# Substitutions in a nanobody designed against a Burkholderia multivorans transcriptional regulator

Target, the regulator or possibly one domain of it: MDILTYLSIRNTPQADFAKALGVSQGLVCQWIKKRRPVAADRCVSIERVTGGAVGRRDLRPDDWHLIWPELAEPAKEGA

Starting nanobody (VHH): EVQLLESGGGLVQPGGSLRLSCAASGRALSDYDMAWFRQAPGKERELVSEISRDGRTGYADSVKGRFTISRDNSKNTLYLQMNSLKPEDTAVYYCNALEIIGGTFYHYWGQGTLVTVSS

Predicted complex (target, then binder):
């Protein structure tokens, strides 16, 4: 699921999520609005903070297999 | 630290119902935001439902209107009532407790209980 959906279901303020990641609330907003790709190291941190609800494949749908080839050898159909 | 043990999984026909339980020990469930996650074979773990310490609930769109999260603090037990089950609901279901201490998210997990929905 995406970041916005996760925060909505868990009733987590965007500011608390940003604090847990050590980033500004503005950066989280840019990720939610898809105005900036999530950097690879941040993808791992988000996956951990969300308990796996928001995964690296969710955050980098177009290139996760280039960054983490170990996740899809062979490329598995994510549906 | 809290220990979580899920039960109530099993095989059920489409359209059927199950009630999952998560018994907690070590600490009170009222100290945590409690959730159910699930993981189907070959898929990533997904958040299904949450009940906050203050009693607010949240549901994934795929389960809204069919699943109901609740807790009984006197029994220190979390529940998931699952109605109108579909084959797509087949997964291992995990109980999750979340606490935030000093800005850090701490997750605690049970071992999971298998739900199979098959005709």
């Amino acid at each position: 699921m995406d970041i916005l959906t996760y925060l909505s279901i868990r009733n987590t303020p965007q500011a608390d999520f940003a604090k847990a990641l050590g980033v500004s609330q503005g950066l989280v907003c840019q990720w939610i609005k898809k105005r900036r790709p999530v950097a690879a190291d941040r993808c791992v941190s988000i996956e951990r903070v969300t308990g796996g609800a928001v995964g690296r494949r969710d955050l980098r749908p177009d290139d996760w297999h280039l960054i983490w080839p170990e996740l899809a050898e062979p490329a598995k159909e994510g549906a | 630290e809290v220990q979580l043990l899920e039960s109530g999984g099993g095989l059920v026909q489409p359209g059927g119902s199950l009630r999952l339980s998560c018994a907690a020990s070590g600490r009170a469930l009222s100290d945590y935001d409690m959730a159910w996650f699930r993981q189907a074979p070959g898929k990533e773990r997904e958040l299904v439902s949450e009940i906050s310490r203050d009693g607010r609930t949240g549901y994934a769109d795929s389960v809204k209107g069919r699943f109901t999260i609740s807790r009984d603090n006197s029994k220190n037990t979390l529940y998931l009532q699952m109605n109108s089950l579909k084959p797509e609901d087949t997964a291992v279901y995990y109980c999750n407790a979340l606490e935030i201490i000093g800005g850090t998210f701490y997750h605690y997990w049970g071992q999971g209980t298998l739900v199979t929905v098959s005709s």

The site spans helices and loops of the target, including Ile9 to Thr12, Ala20 and Val49 to Arg57. All three of the binder's CDR loops meet target Arg10, and CDR3 also reaches Ala20 and Val49. In the binder's framework, Leu47 rests against target Met1, Tyr6, Ile9 and Arg10, while Glu44 forms a salt bridge with target Arg57.

Numbering is sequential along each chain, not by an antibody scheme. Every substitution is made in the binder, on the running best. The structures and binding effects described here may be plausible, but all are computed rather than measured.

## Mutant 1

The substitutions are alanine 35 to arginine, glutamate 50 to aspartate and leucine 98 to phenylalanine. Ala35 grazes target Arg10, Leu98 packs against it, and Glu50 lies against target Ile9 and Arg10 while hydrogen-bonding to Asn11. Computed binding goes down sharply. No reliable pose emerges, although the new arginine might repel target Arg10.

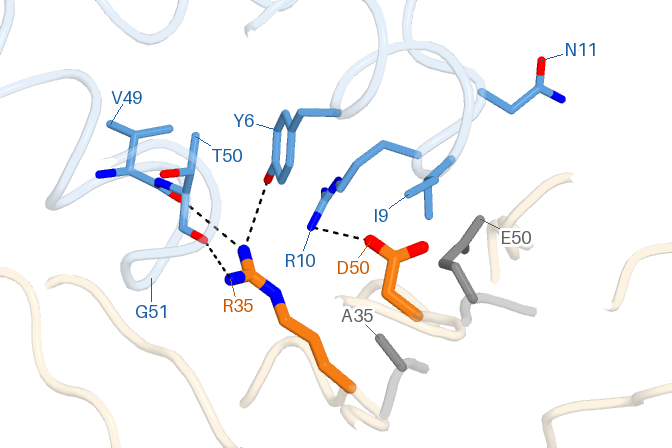
Glutamate 50 to aspartate and alanine 35 to arginine near target Arg10, with old side chains gray, new ones orange and target residues blue. Each close-up shows one of several predicted models, with close polar atoms joined by dashes; a bond that most other predictions lack is treated as absent in the text.

## Mutant 2

This mutant changes glutamate 50 to arginine, serine 52 to aspartate and glycine 103 to glutamine. Glu50 bonds to target Asn11, Ser52 skims Arg10 and Asn11, and Gly103 skims Lys19 and Ala20. It comes out far behind in the prediction. Its placement is uncertain; positive charge beside target Arg10 is again a possible cause.

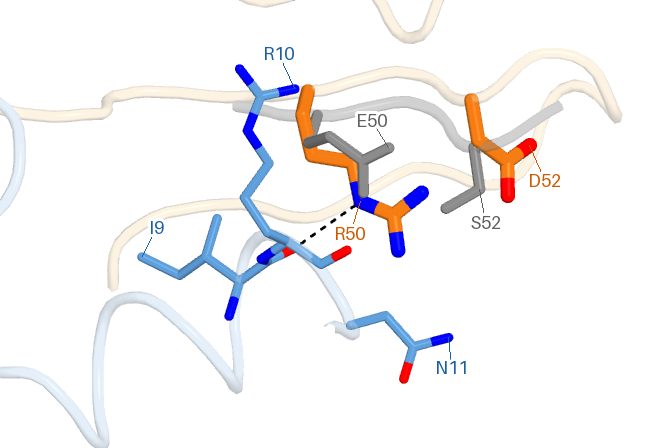
Glutamate 50 to arginine and serine 52 to aspartate beside target Ile9, Arg10 and Asn11.

## Mutant 3

Glycine 58 to asparagine accompanies leucine 98 to phenylalanine and isoleucine 100 to methionine. Gly58 brushes target Ile9 and Asn11, Leu98 meets Arg10, and Ile100 has no stable partner. The mutant underperforms badly in silico, leaving no dependable structure to explain why.

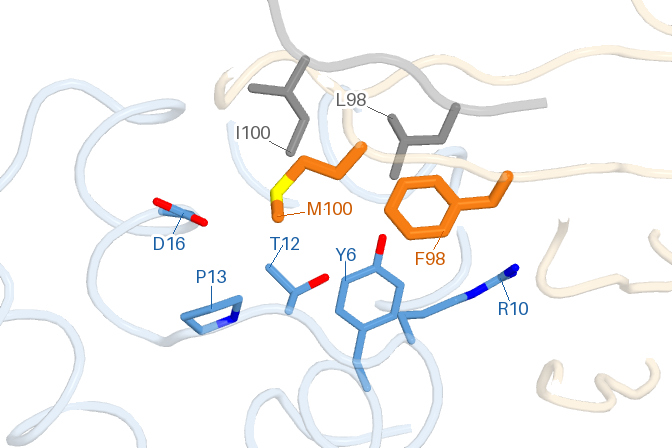
Leucine 98 to phenylalanine and isoleucine 100 to methionine near target Arg10, Thr12 and Asp16.

## Mutant 4

The changes are glycine 58 to tryptophan, leucine 98 to tyrosine and glycine 103 to aspartate. Both glycines touch the target lightly, whereas Leu98 packs against its Arg10. Computed binding drops steeply. The pose is unresolved, but two large rings may be hard to accommodate.

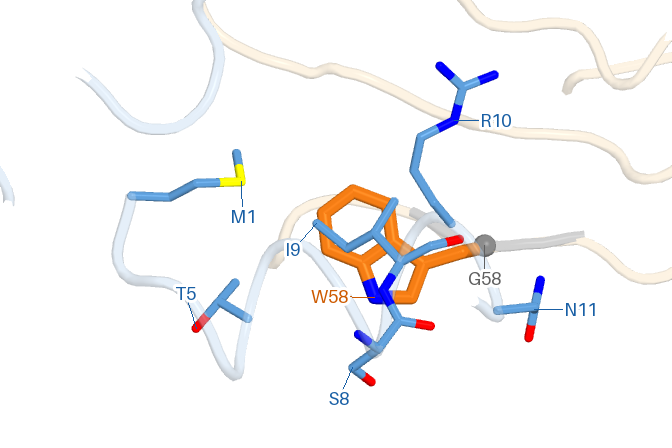
Glycine 58 to tryptophan, overlaid on the earlier design's pose, near target Ile9 and Asn11.

## Mutant 5

Serine 52 to aspartate alters a CDR2 residue at the fringe of target Arg10 and Asn11. The mutant comes out behind in the prediction. Asp52 only grazes target Asn11, which loses its contacts with binder Glu50 and Arg56. This acid gains no salt bridge and appears to disturb its neighbours.

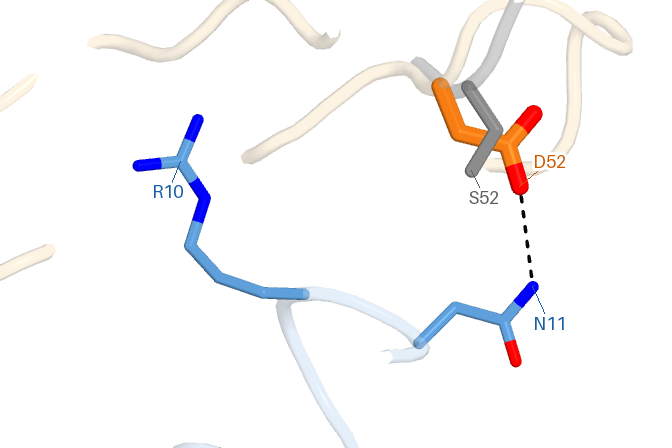
Serine 52 to aspartate beside target Arg10 and Asn11.

## Mutant 6

Alanine 35 to leucine enlarges a side chain that just reaches target Arg10. Computed binding is about level, and the substitution is not kept. Binder Asp33 and Glu50 gain salt bridges to target Arg10 but lose hydrogen bonds, and Glu50 leaves target Ile9. These shifts may cancel out.

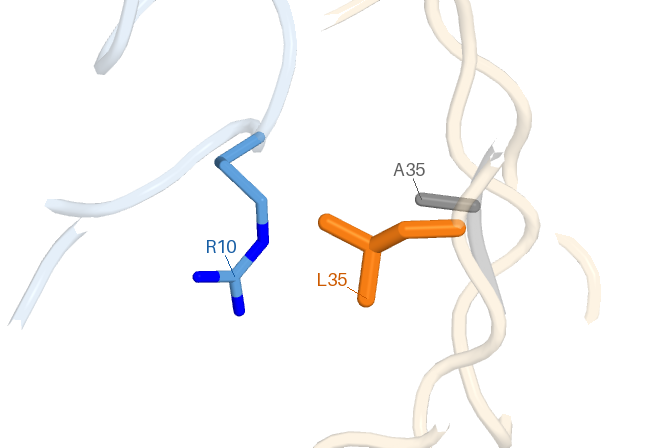
Alanine 35 to leucine beside target Arg10.

## Mutant 7

This mutant combines alanine 35 to tryptophan, phenylalanine 105 to tyrosine and histidine 107 to glutamine. Ala35 grazes target Arg10, Phe105 covers Thr12, Ala20 and Val49, and His107 hydrogen-bonds to the backbone of Val49 and Gly51. It underperforms heavily in silico. With no trustworthy pose, the cause cannot be assigned.

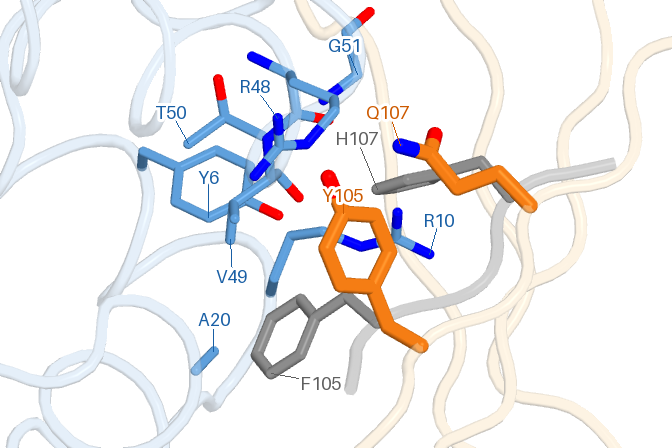
Phenylalanine 105 to tyrosine and histidine 107 to glutamine, overlaid on the earlier design's pose, near target Ala20, Val49 and Gly51.

## Mutant 8

Aspartate 33 to tryptophan joins glutamate 50 to glutamine and phenylalanine 105 to methionine. Asp33's backbone bonds to target Arg10, Glu50 bonds to Asn11, and Phe105 covers the Ala20 patch. Computed binding goes down. Both bonds disappear, though Gln50 finds the backbone of target Ile9 and Met105 still reaches Ala20. Removing two acids near an arginine may contribute.

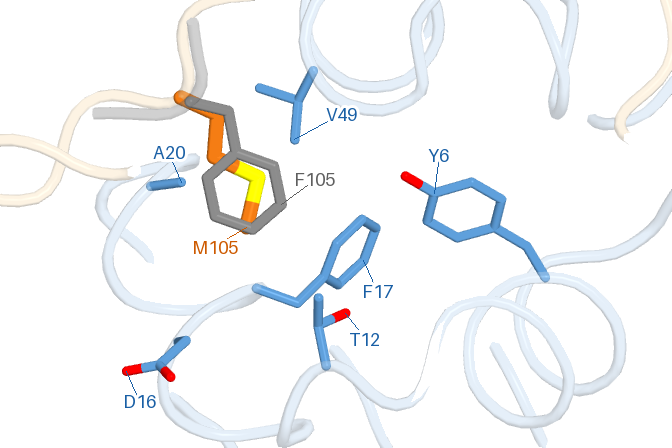
Phenylalanine 105 to methionine among target Asp16, Ala20 and Val49.

## Mutant 9

CDR3 receives asparagine 96 to aspartate, leucine 98 to methionine and phenylalanine 105 to tyrosine. Asn96 hydrogen-bonds to target Arg10, Leu98 packs against it, and Phe105 touches Thr12, Ala20 and Val49. The prediction puts this mutant behind. Asp96 gains a salt bridge to target Arg10, but Met98 hardly reaches that residue, Asp33 loses its bond to it, and Tyr105 leaves target Thr12. The losses seem to outweigh the charge pairing.

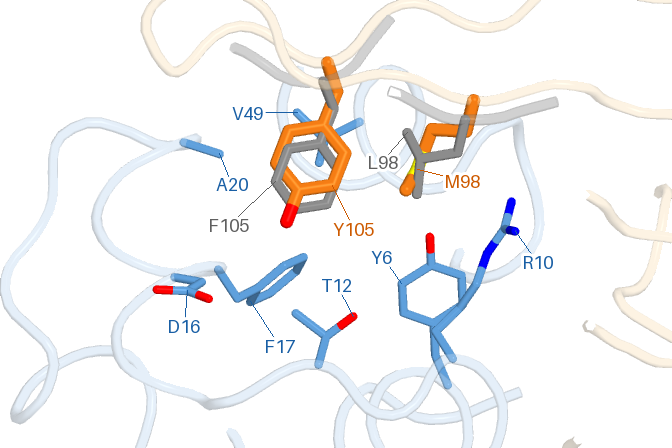
Phenylalanine 105 to tyrosine and leucine 98 to methionine near target Arg10, Thr12 and Val49.

## Mutant 10

The substitutions are glutamate 50 to aspartate, glycine 58 to alanine and isoleucine 100 to valine. Glu50 contacts target Ile9 through Asn11, Gly58 brushes that stretch, and Ile100 has no steady partner. The mutant outperforms the starting design in silico and becomes the running best.

Asp50 forms a salt bridge with target Arg10 and Ala58 packs against Ile9, although contacts with target Asn11 are lost. Val100 remains free. The shorter acid may place its charge better, while alanine's methyl group suits a nonpolar neighbour, but neither effect is isolated.

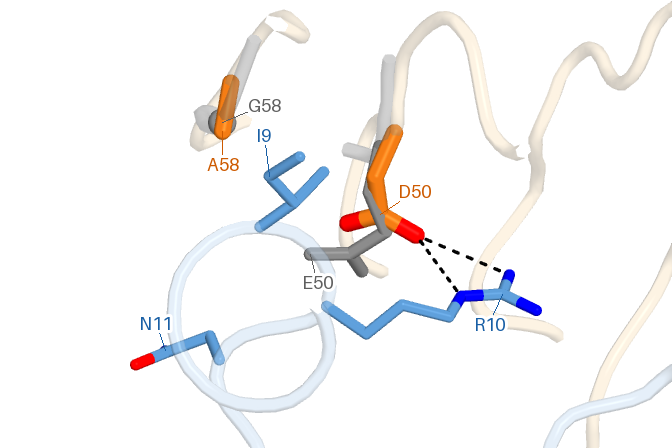
Glutamate 50 to aspartate and glycine 58 to alanine beside target Ile9, Arg10 and Asn11.

## Mutant 11

Leucine 98 to phenylalanine, on its own, replaces a side chain lying against target Arg10. Computed binding goes far down. Phe98 touches the same residue, so the contacts do not explain the loss. A rigid ring may fit poorly, consistent with mutants 1, 3 and 4.

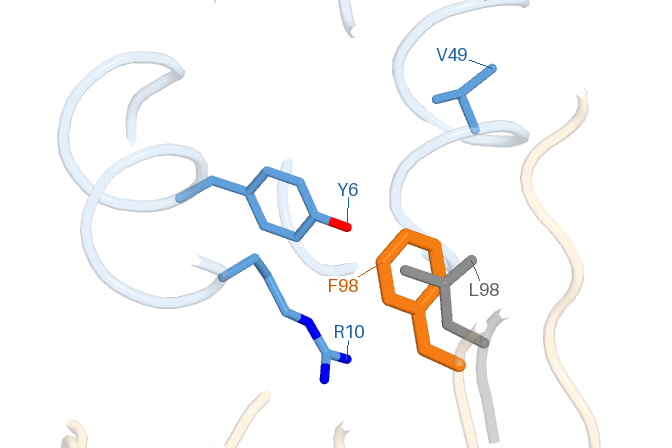
Leucine 98 to phenylalanine near target Tyr6, Arg10 and Val49.

## Mutant 12

Alanine 35 to glycine, asparagine 96 to aspartate and leucine 98 to arginine alter residues that respectively graze, bond to and pack against target Arg10. The mutant underperforms in silico. Asp96 makes a salt bridge, and Arg98 hydrogen-bonds to target Thr12 and the Arg10 backbone. However, the two arginines sit close together, and repulsion may offset those gains.

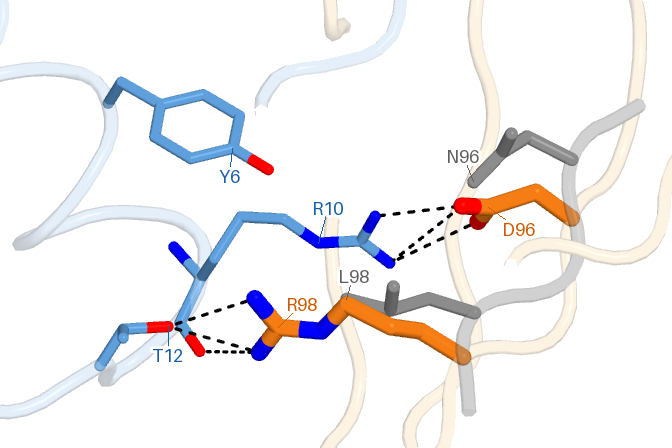
Leucine 98 to arginine and asparagine 96 to aspartate near target Tyr6, Arg10 and Thr12.

## Mutant 13

Aspartate 33 to asparagine neutralizes a CDR1 residue whose backbone bonds to target Arg10. The mutant comes out ahead in the prediction and is carried forward. Asn33 keeps that bond and adds one to the Arg10 backbone, while binder Ser52 and Arg56 gain contacts with target Asn11. Unlike a carboxylate, an amide can donate a hydrogen bond, which probably helps here.

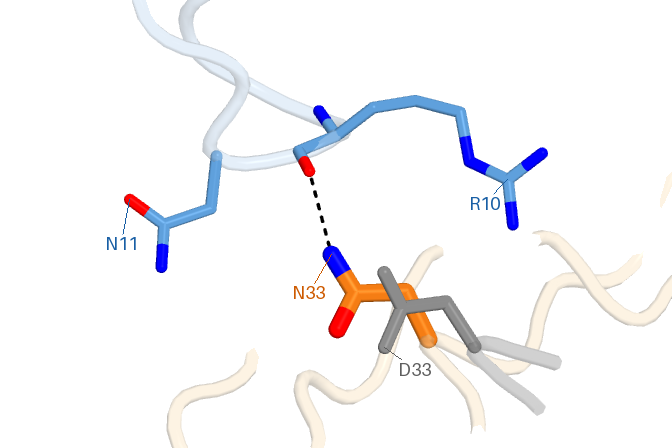
Aspartate 33 to asparagine beside target Arg10 and Asn11.

## Mutant 14

This mutant carries aspartate 50 to glutamate, aspartate 54 to serine and alanine 58 to serine. Asp50 pairs with target Arg10, Ala58 rests on Ile9, and Asp54 has no lasting contact. Computed binding falls sharply. Glu50 keeps the salt bridge, and both it and Ser58 bond to the target backbone, but the hydrogen bonds just gained by Asn33 and Ser52 vanish. The longer side chains may displace that network.

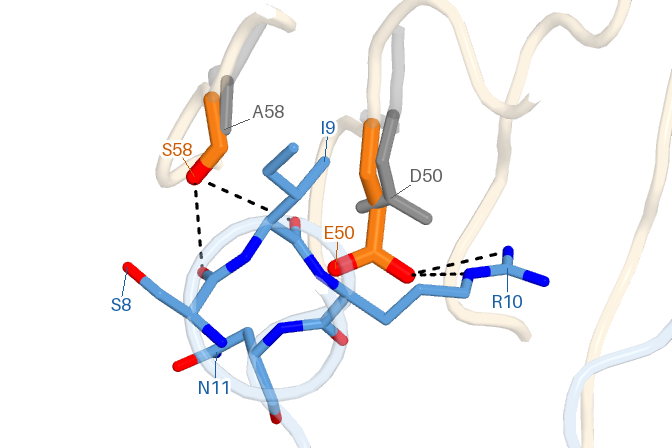
Aspartate 50 to glutamate and alanine 58 to serine near target Ile9, Arg10 and Asn11.

## Mutant 15

Aspartate 50 to glutamate now accompanies alanine 58 to asparagine and glycine 102 to asparagine. Asp50 and Ala58 both touch target Ile9, while Gly102 has no stable partner. The mutant lands far behind in the prediction. Asn58 bonds to the backbone of target Ile9, but Glu50 leaves that residue, Asn33 loses its added bond and Arg56 releases target Asn11. Crowding is again plausible.

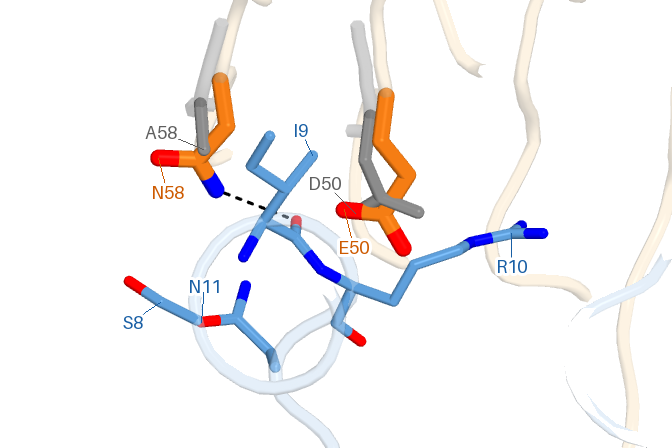
Aspartate 50 to glutamate and alanine 58 to asparagine near target Ile9, Arg10 and Asn11.

## Mutant 16

The changes are aspartate 50 to glutamate, arginine 56 to tyrosine and histidine 107 to leucine. The old residues bond to target Arg10, Asn11 and the Val49 backbone, respectively. In silico, the mutant underperforms by a wide margin. It cannot be placed reliably; leucine's lack of side-chain hydrogen bonding may be one factor.

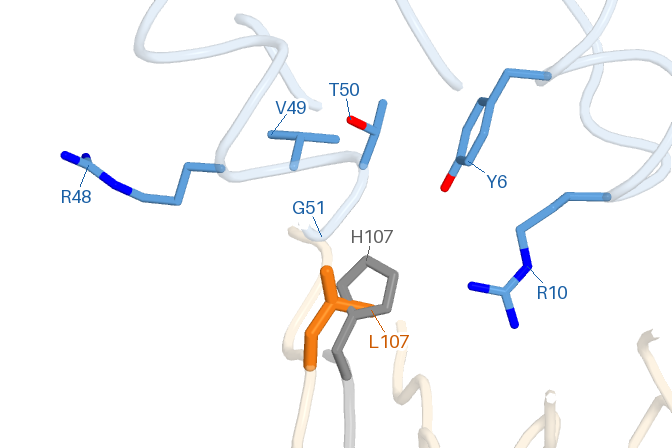
Histidine 107 to leucine near target Val49, Thr50 and Gly51.

## Mutant 17

Aspartate 50 to glutamate comes with alanine 58 to phenylalanine and glycine 103 to valine. Asp50 pairs with target Arg10, Ala58 meets Ile9, and Gly103 skims Lys19 and Ala20. Computed binding goes down steeply. No convincing pose results, perhaps because all three substitutions add bulk at the interface.

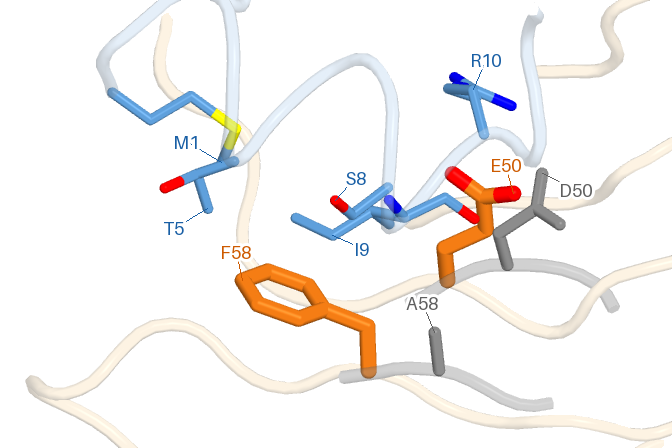
Aspartate 50 to glutamate and alanine 58 to phenylalanine near target Ile9 and Arg10.

## Mutant 18

Alanine 28 to proline, serine 30 to threonine and glycine 102 to aspartate change residues with no steady hold on the target. The mutant comes out ahead in the prediction and becomes the running best.

Pro28 and Thr30 stay off the interface, and Asp102 only brushes target Lys19. Elsewhere in CDR3, Val100 now meets target Asp16, Gly103 bonds backbone to backbone with target Ala20, and Phe105 reaches target Phe17. Altered loop shape or attraction to the lysine may seat CDR3 better, though no single substitution can be credited.

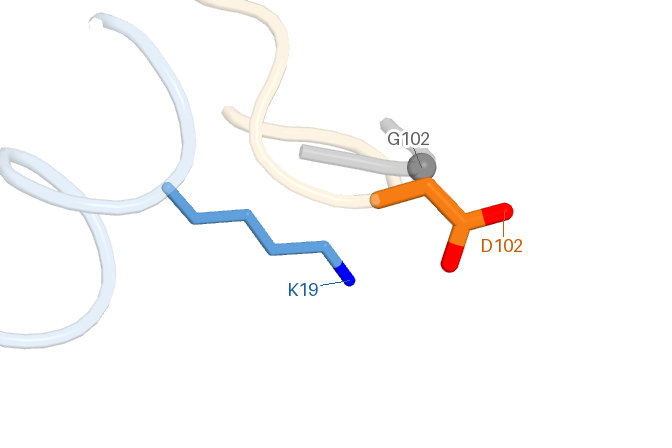
Glycine 102 to aspartate beside target Lys19.

## Mutant 19

This mutant has arginine 56 to asparagine, asparagine 96 to aspartate and phenylalanine 105 to methionine. Arg56 bonds to target Asn11, Asn96 bonds to Arg10, and Phe105 covers Thr12, Asp16, Phe17, Ala20 and Val49. It underperforms severely in silico. Asp96 forms its salt bridge, but Asn56 loses contact and Met105 retains only target Asp16 and Ala20. Reduced packing and lost bonds to target Asn11 probably dominate.

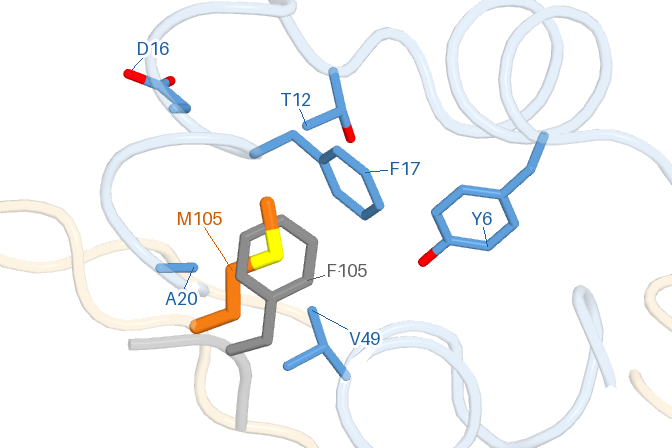
Phenylalanine 105 to methionine among target Thr12, Asp16, Phe17, Ala20 and Val49.

## What the predictions favor

The overall best is mutant 18, which includes the substitutions of mutants 10 and 13. Its computed binding is far above the starting design's, and its interface is confidently modelled.

Final sequence: EVQLLESGGGLVQPGGSLRLSCAASGRPLTDYNMAWFRQAPGKERELVSDISRDGRTAYADSVKGRFTISRDNSKNTLYLQMNSLKPEDTAVYYCNALEVIDGTFYHYWGQGTLVTVSS

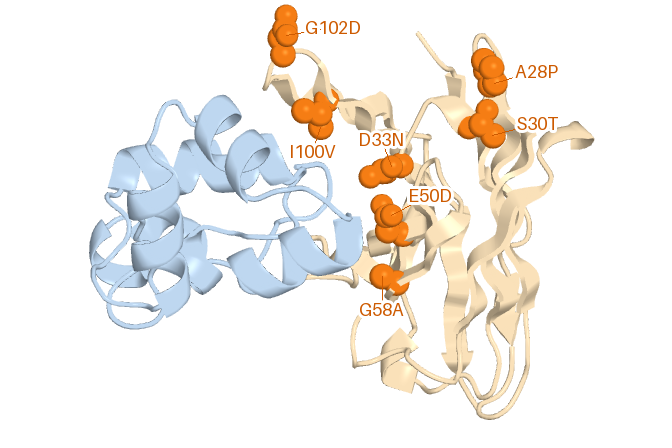
The final complex, with the target pale blue, the binder pale orange and side chains that differ from the start as orange spheres.

The predictions favor a binder that surrounds target Arg10 with a short acid at 50, neutral amides at 33 and 96, and leucine at 98. Alongside, a small alanine at 58 meets target Ile9, while Ser52 and Arg56 hydrogen-bond to target Asn11.

In CDR3, they favor phenylalanine at 105 on the largely nonpolar patch around target Ala20, with Gly103 and His107 bonding to the target backbone. Framework residues Phe37, Glu44, Leu47 and Trp109 complete the interface, though no mutant tests them.

The clearest things to avoid are an aromatic ring at 98 and aspartate at 52. Evidence from combined substitutions also argues against added positive charge near target Arg10, a return to glutamate at 50, residues larger than alanine at 58, and replacing Phe105. An extra salt bridge is not enough by itself: aspartate at 96 makes one each time, yet every mutant carrying it comes out behind in the prediction.